# Minibinder design against a Bacillales dienelactone hydrolase family protein

The target was a dienelactone hydrolase family protein from Bacillales.

Target sequence: MLQILKNSSHLIIVIHEIYGINQHMENFCNLLSKQDFDVICPNLLEGEQPFNYSEEEIAYLHFMKNVGFSEAVRKIKNLLLDVKNEYEKNIFDWI

Starting binder: MSEIEKLAEEFFEEFSKELKKEGINVRLERKGDTIFIEINLEPKDENLDEITDNILNAANKVAMKIFEKFEKKYGLKNLRKMFFKIFAIILEL

Modelled complex:
Amino acid sequence: MLQILKNSSHLIIVIHEIYGINQHMENFCNLLSKQDFDVICPNLLEGEQPFNYSEEEIAYLHFMKNVGFSEAVRKIKNLLLDVKNEYEKNIFDWI
Amino acid sequence: MSEIEKLAEEFFEEFSKELKKEGINVRLERKGDTIFIEINLEPKDENLDEITDNILNAANKVAMKIFEKFEKKYGLKNLRKMFFKIFAIILEL
């Protein structure tokens, strides 16, 4: 999971491309954080390693067969619940 | 305008229309090939979990429906990148 926390009044949850959290997504999240946002990008893939952009079909098949839309939505819902609890406590656990 | 940006614009228009039909009124914005959904959530709202759940389920249902439609019309290659850049959720703290 990618996190850029600066105690902002606004949080953006970013949904990564089918390739996962790669350098492009890190750059995108960094640009958003410079606009005075806290940024969280959850890893929706089963593994920690992102796919290369040359691996488009493999990344797509992995998402459709191993992840699925329902599981991705469930991860996002759980993240929103965790964020709600952490901002209420004004404390984040580091991952 | 790139081919992916034109596709994103068409998706955005359809997504906005269909999401309204589901009774979900959220602020939507498109910048290039990225769609932003502003869900202004206050952490202190006791109904937040139900509100978030309803919005996310409706958005997922609508996106899947349009994604299947666009897959048939434009082919899968052009839609894969756009789909996973569709959402940015904003919490107001």
């Amino acid at each position: 999971m990618l996190q850029i926390l600066k105690n902002s009044s606004h949080l953006i949850i970013v949904i990564h491309e089918i390739y996962g959290i790669n350098q492009h997504m890190e750059n995108f999240c960094n640009l958003l954080s410079k606009q005075d946002f806290d940024v969280i990008c959850p890893n929706l893939l089963e593994g920690e390693q992102p796919f290369n952009y040359s691996e488009e079909e493999i990344a797509y098949l992995h998402f459709m067969k191993n992840v699925g839309f329902s599981e991705a939505v469930r991860k996002i819902k759980n993240l929103l619940l965790d964020v709600k609890n952490e901002y209420e406590k004004n404390i984040f656990d580091w991952i | 305008m790139s081919e992916i940006e034109k596709l994103a614009e068409e998706f955005f228009e359809e997504f906005s229309k269909e999401l309204k039909k589901e009774g979900i009124n959220v602020r939507l914005e498109r910048k290039g090939d990225t769609i932003f959904i502003e869900i202004n959530l206050e952490p202190k709202d006791e109904n937040l979990d139900e509100i978030t759940d309803n919005i996310l389920n409706a958005a997922n249902k609508v996106a899947m429906k349009i994604f299947e439609k666009f897959e048939k019309k434009y082919g899968l290659k052009n839609l894969r990148k756009m789909f996973f850049k569709i959402f940015a959720i904003i919490l107001e703290l």

All structures and outcomes here are model predictions, and none has been checked by experiment.

Trial 1. L48F with M64K scored above the starting design and became the baseline. Both sit in the binder's second helix. L48 had packed against target K84, and the larger phenylalanine also reached L80, while K64 kept the methionine's contact with target F69. The ring's broader nonpolar surface may have helped, but the substitutions were not tested separately.

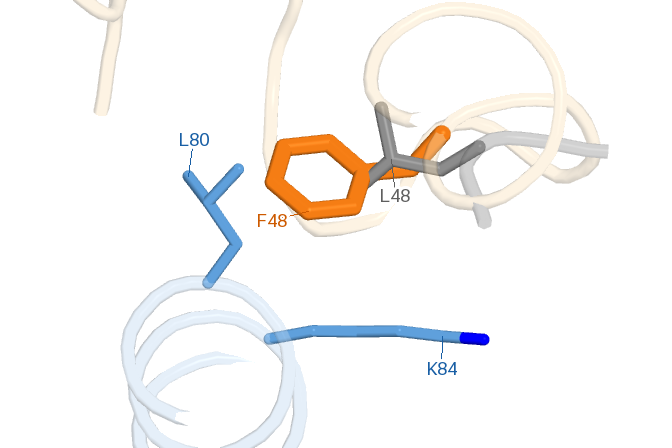
L48F beside target L80 and K84, with the old side chain gray, the new one orange and target residues blue. In every panel, a dashed line is a polar contact in that particular model; the text counts only contacts that most of the models share.

Trial 2. N60G with L79I was expected to help, and both were carried forward. In the second helix, N60 had rested against target V73, whereas glycine only grazed V73 and F69. Nearby, binder A63 gained contact with F69. Position 79, in the third helix, made no lasting contact with either side chain. Removing a polar group from a nonpolar patch may have been useful, though the contacts did not settle the cause.

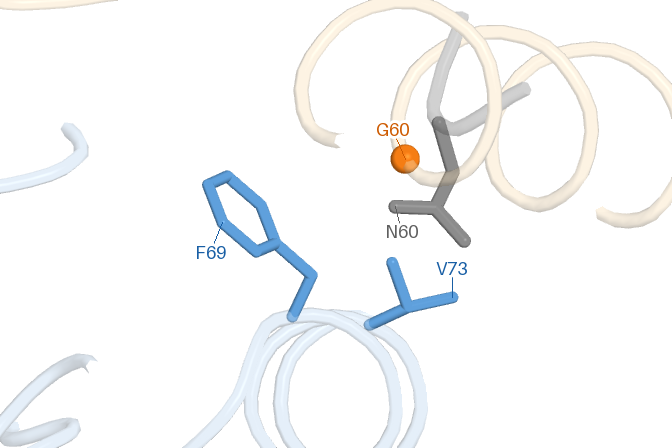
N60G with target F69 and V73.

Trial 3. L56V made the design more likely to bind, by the model, and joined the baseline. This second-helix position kept target I76 and K77 but exchanged L80 for V73, and binder A63 lost its contact with F69. The shorter, branched side chain may have fitted more snugly between the helices while remaining hydrophobic.

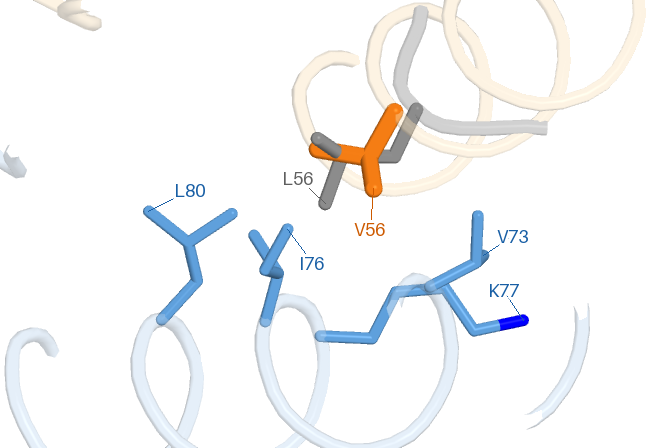
L56V among target V73, I76, K77 and L80.

Trial 4. P43Y scored below the baseline and was dropped. The loop proline had packed on target Y87, and tyrosine added E88 and I91. However, binder K44 lost Y87, and binder I90 and L93 lost target H10 and D38, respectively. The bulkier, less constrained residue may have gained its contacts by disturbing the surrounding fit.

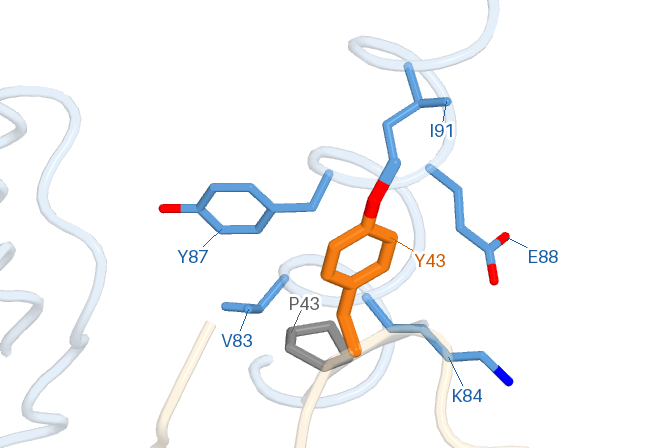
P43Y with target V83, K84, Y87, E88 and I91.

Trial 5. R80F with L93I scored level with the baseline, and neither was kept. In the third helix, phenylalanine gave up the arginine's salt bridge to target E57, retained its packing on E56, E57 and Y60, and added I18. At the binder's C terminus, isoleucine preserved the backbone hydrogen bond to target S9 and added Y87. Extra nonpolar contact may have offset the lost charge pair.

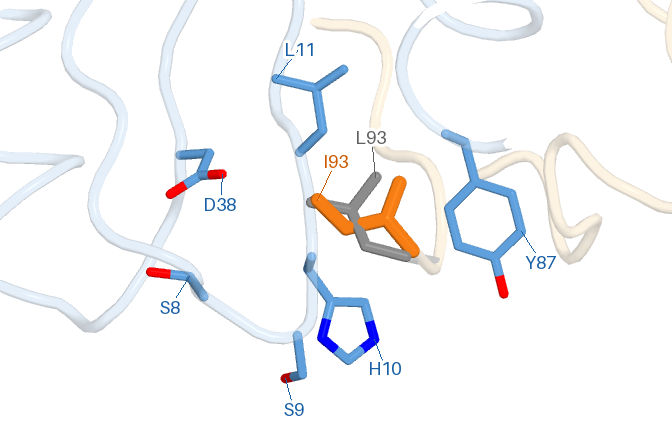
L93I with target S8, S9, H10, L11, D38 and Y87.

Trial 6. D53L with F83Y was expected to hurt badly, so the baseline stood. The loop residue F83 had nestled among target I18, Y60, F63 and F69, but tyrosine held only Y60. In the second helix, L53 still touched target K77 and reached L80, which binder F48 lost. Leucine also removed a negative charge beside that lysine. This trial alone could not apportion the damage.

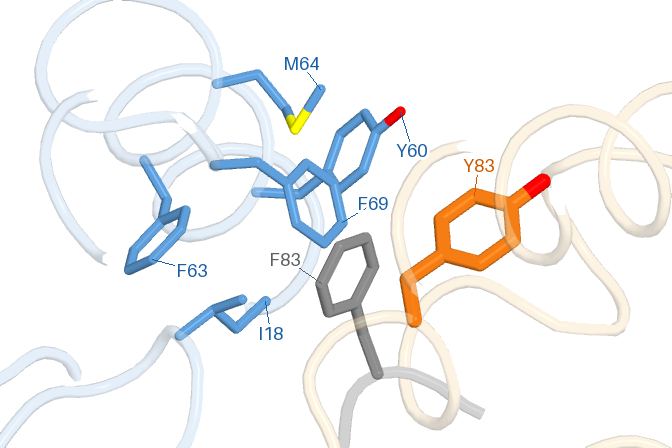
F83Y with target I18, Y60, F63, M64 and F69.

Trial 7. F48I scored far below the baseline and was rejected. Isoleucine kept target K84 but no longer reached L80, and binder K44, I90 and L93 also lost contacts. Since both side chains are hydrophobic, the result suggested that this site depended on the ring's reach or flat shape.

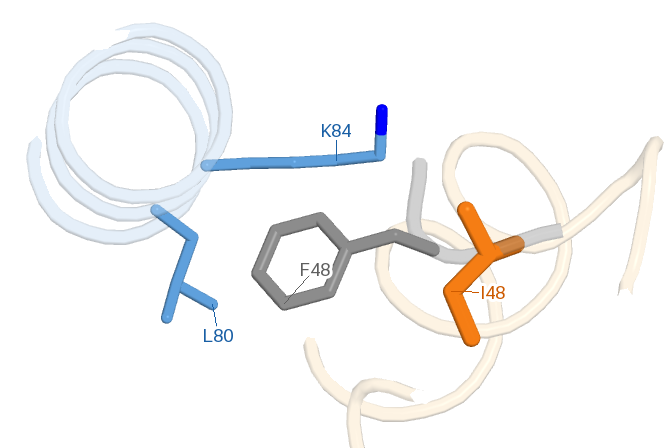
F48I beside target L80 and K84.

Trial 8. F48W with F67Y left the design about as likely to bind, by the model, and was not adopted. Tryptophan stayed against target K84 and replaced the packing on L80 with a hydrogen bond to its backbone. Farther along the same helix, Y67 reached target F69, where F67 had made no stable contact. This was consistent with position 48 suiting an aromatic ring, although Y67 could have masked a cost.

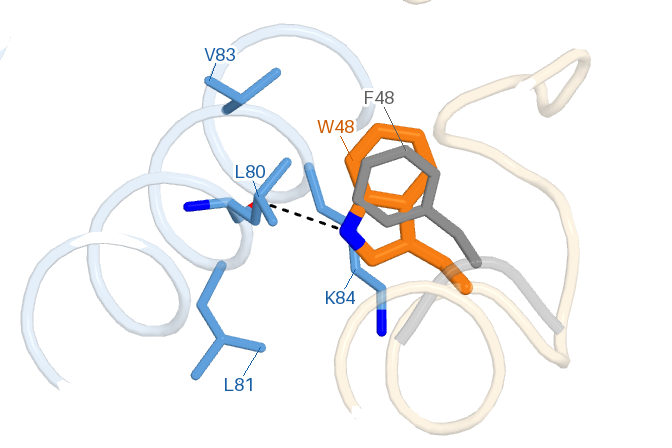
F48W with target L80, L81, V83 and K84.

Trial 9. With L91N and E92L, the design was much less likely to bind, by the model, and both were discarded. In the binder's third strand, L91 had packed on target L11 and hydrogen-bonded to its backbone. Asparagine lost both interactions, only brushing H10 and L11. Position 92 switched from target H10 to L11 and Y87. The pair probably disrupted the pairing of binder and target strands.

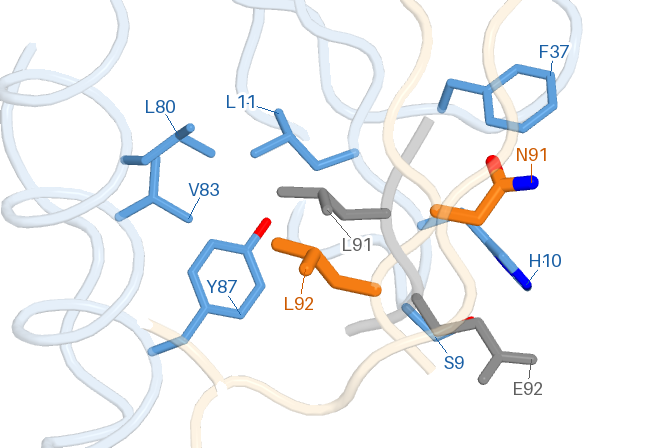
L91N and E92L with target S9, H10, L11, F37, L80, V83 and Y87.

Trial 10. E42K with N57A was expected to make little difference and was not retained. In the second helix, alanine lost the hydrogen bond and packing that N57 had made with target K77. The loop residue E42 had only skimmed target Y87, and lysine made no regular contact. The hydrogen bond therefore appeared dispensable, at least in this combination.

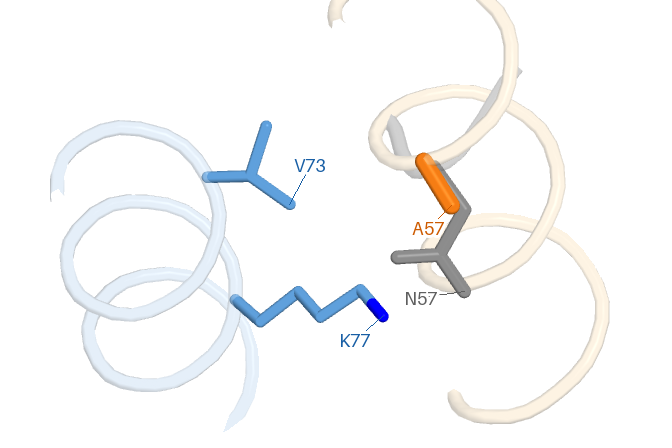
N57A near target V73 and K77.

Trial 11. I79W with F87T scored below the baseline, which stayed in place. Tryptophan at 79 found no persistent contact, like the isoleucine before it. In the third strand, F87 had packed on target I15 and bonded to its backbone, while threonine lost both and only grazed I13 and V14. Weakened strand pairing was a plausible cause, though W79 may have contributed.

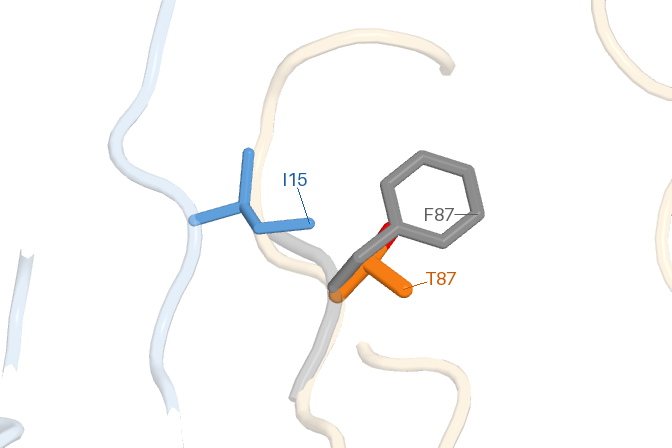
F87T beside target I15.

Trial 12. F83Y alone scored about the same as the baseline and was not kept. Tyrosine retained target I18 and Y60 but lost F63 and F69, while binder F84 and I89 gained target E17 and I15, respectively. The added hydroxyl was thus tolerated, which pointed to D53L, alone or in combination with F83Y, as the source of the large drop in trial 6.

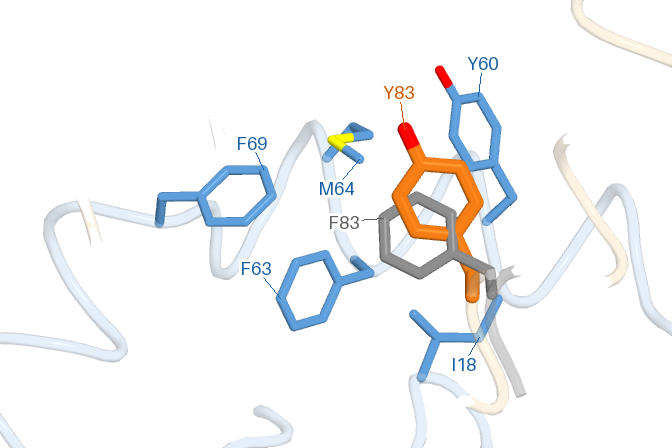
F83Y with target I18, Y60, F63, M64 and F69.

Trial 13. E71N with F84M was expected neither to help nor to hurt, and the baseline was unchanged. Asparagine lost the faint contact between the second helix's E71 and target Y60. In the loop, methionine packed on target E17, whereas F84 had packed on Y19. One modest contact apparently stood in for another.

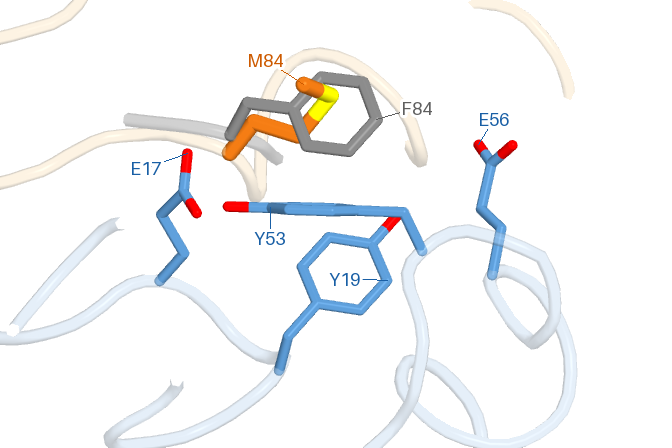
F84M with target E17, Y19, Y53 and E56.

Trial 14. A88F with L93I made binding less likely, by the model, and was set aside. In the third strand, phenylalanine came only marginally into contact with target I12 and I13, as alanine had. I93 lost the backbone bond to target S9 and the packing on H10, L11 and D38. Because L93I had preserved these in trial 5, the bulk at 88 may have displaced the end of the strand.

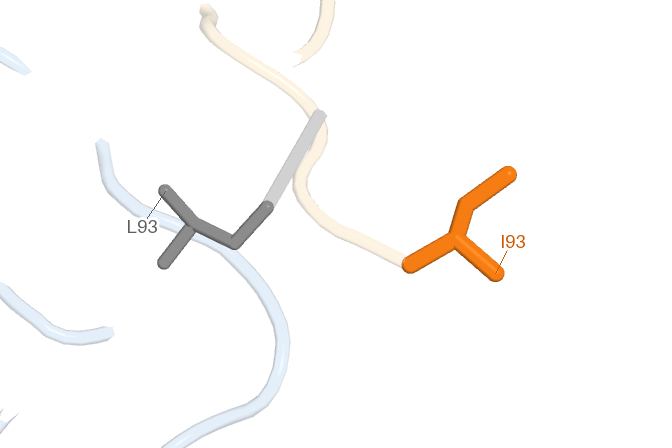
L93I, with the old binder laid onto the new pose and no target residue close enough to be drawn.

Trial 15. N57Y with F83L was expected to hurt and was not carried forward. Tyrosine lost the hydrogen bond to target K77, and leucine let go of target I18, Y60, F63 and F69 altogether. Losing that bond had been tolerated in trial 10, so suspicion fell on the missing ring at 83, although the bulk of Y57 could not be excluded.

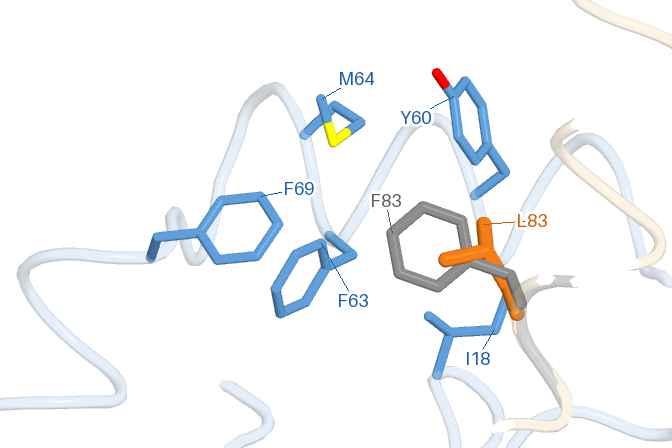
F83L with target I18, Y60, F63, M64 and F69.

Trial 16. R80P with K85M scored above the baseline and replaced it. Proline gave up the arginine's salt bridge to target E57 and its packing, leaving only slight contact with E56. In the loop, M85 brushed target E17, where K85 had by then held no reliable contact. Binder E71 and L76 gained packing on target Y60 and L61, respectively. The third helix may have settled differently, but the new side chains' own contacts did not explain the gain.

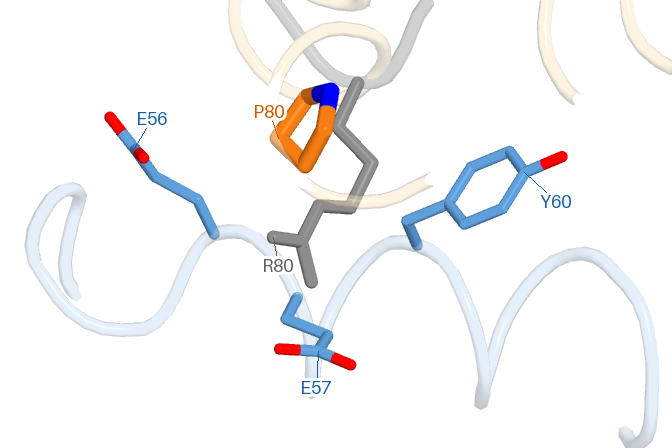
R80P with target E56, E57 and Y60.

Trial 17. D49W scored on a par with the baseline and was left out. In the second helix, tryptophan traded the aspartate's salt bridge to target K84 for packing across V83, K84 and Y87. Neighboring binder F48 lost L80 and K84, while binder D53 gained a salt bridge to target K77. The new ring seemed to take over from F48 rather than add to it.

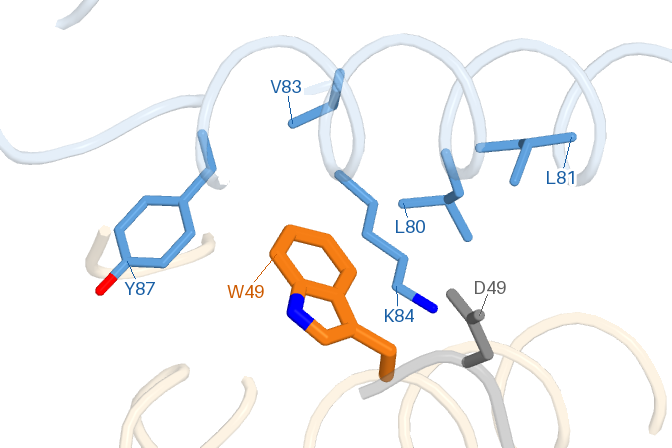
D49W with target L80, L81, V83, K84 and Y87.

Trial 18. P43M with F87L left the design less likely to bind, by the model, and was rejected. Methionine kept the proline's contacts with target V83 and Y87, and leucine kept the packing and backbone bond to target I15. Only binder F48's contact with target L80 disappeared. The contacts explained little, though a looser loop or a smaller side chain at 87 could have mattered.

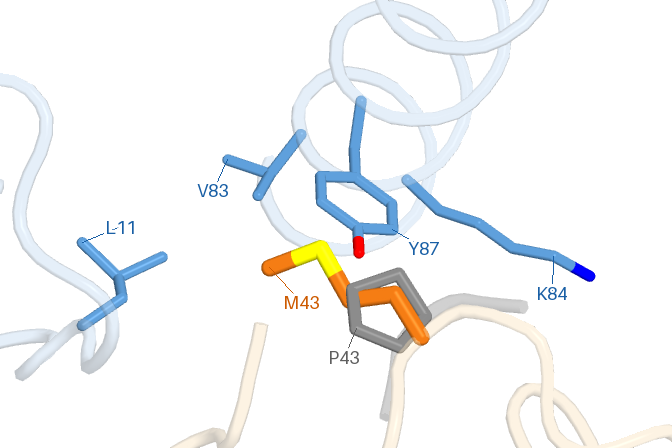
P43M with target L11, V83, K84 and Y87.

The best design came from trial 16 and carried L48F, L56V, N60G, M64K, L79I, R80P and K85M. It scored far above the start, with a confidently predicted interface.

Final binder: MSEIEKLAEEFFEEFSKELKKEGINVRLERKGDTIFIEINLEPKDENFDEITDNIVNAAGKVAKKIFEKFEKKYGLKNIPKMFFMIFAIILEL

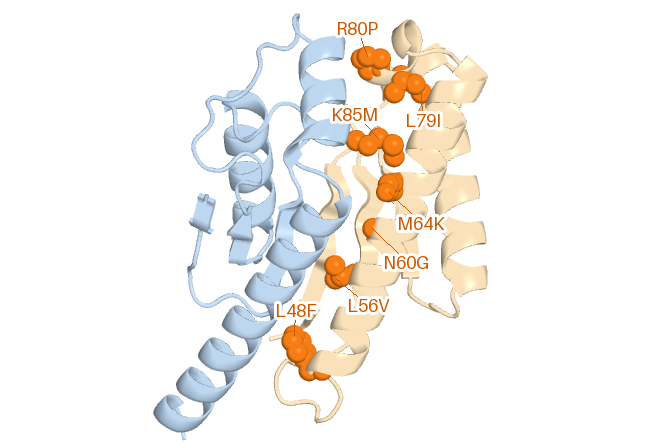
The final complex, with the target pale blue, the binder pale orange and side chains that differ from the start as orange spheres.

The predictions favor a binder that pairs a strand with the target's own. Backbone bonds join binder F87, I89, L91 and L93 to target I15, I13, L11 and S9, respectively. They favor keeping phenylalanine at 87 and leucine at 91, with a small residue at 88, although this evidence came from paired substitutions.

Along the target helix spanning V73 to Y87, the model prefers an aromatic ring at binder 48 against L80 and K84, a compact valine at 56, and proline at 43. Aspartate at 53, beside target K77, appears worth keeping, whereas the polar interactions at 49 and 57 look replaceable. Near target Y60 and F69, binder L76, E71, K64 and F67 supply packing. An aromatic residue at 83 is the safer choice, although it made no steady contact in the final model. The favored pairs N60G with L79I and R80P with K85M are best kept intact.

The predictions argue against isoleucine at 48, tyrosine at 43 and changes that loosen the strand pairing. Added bulk that gains contacts by displacing others is not expected to help.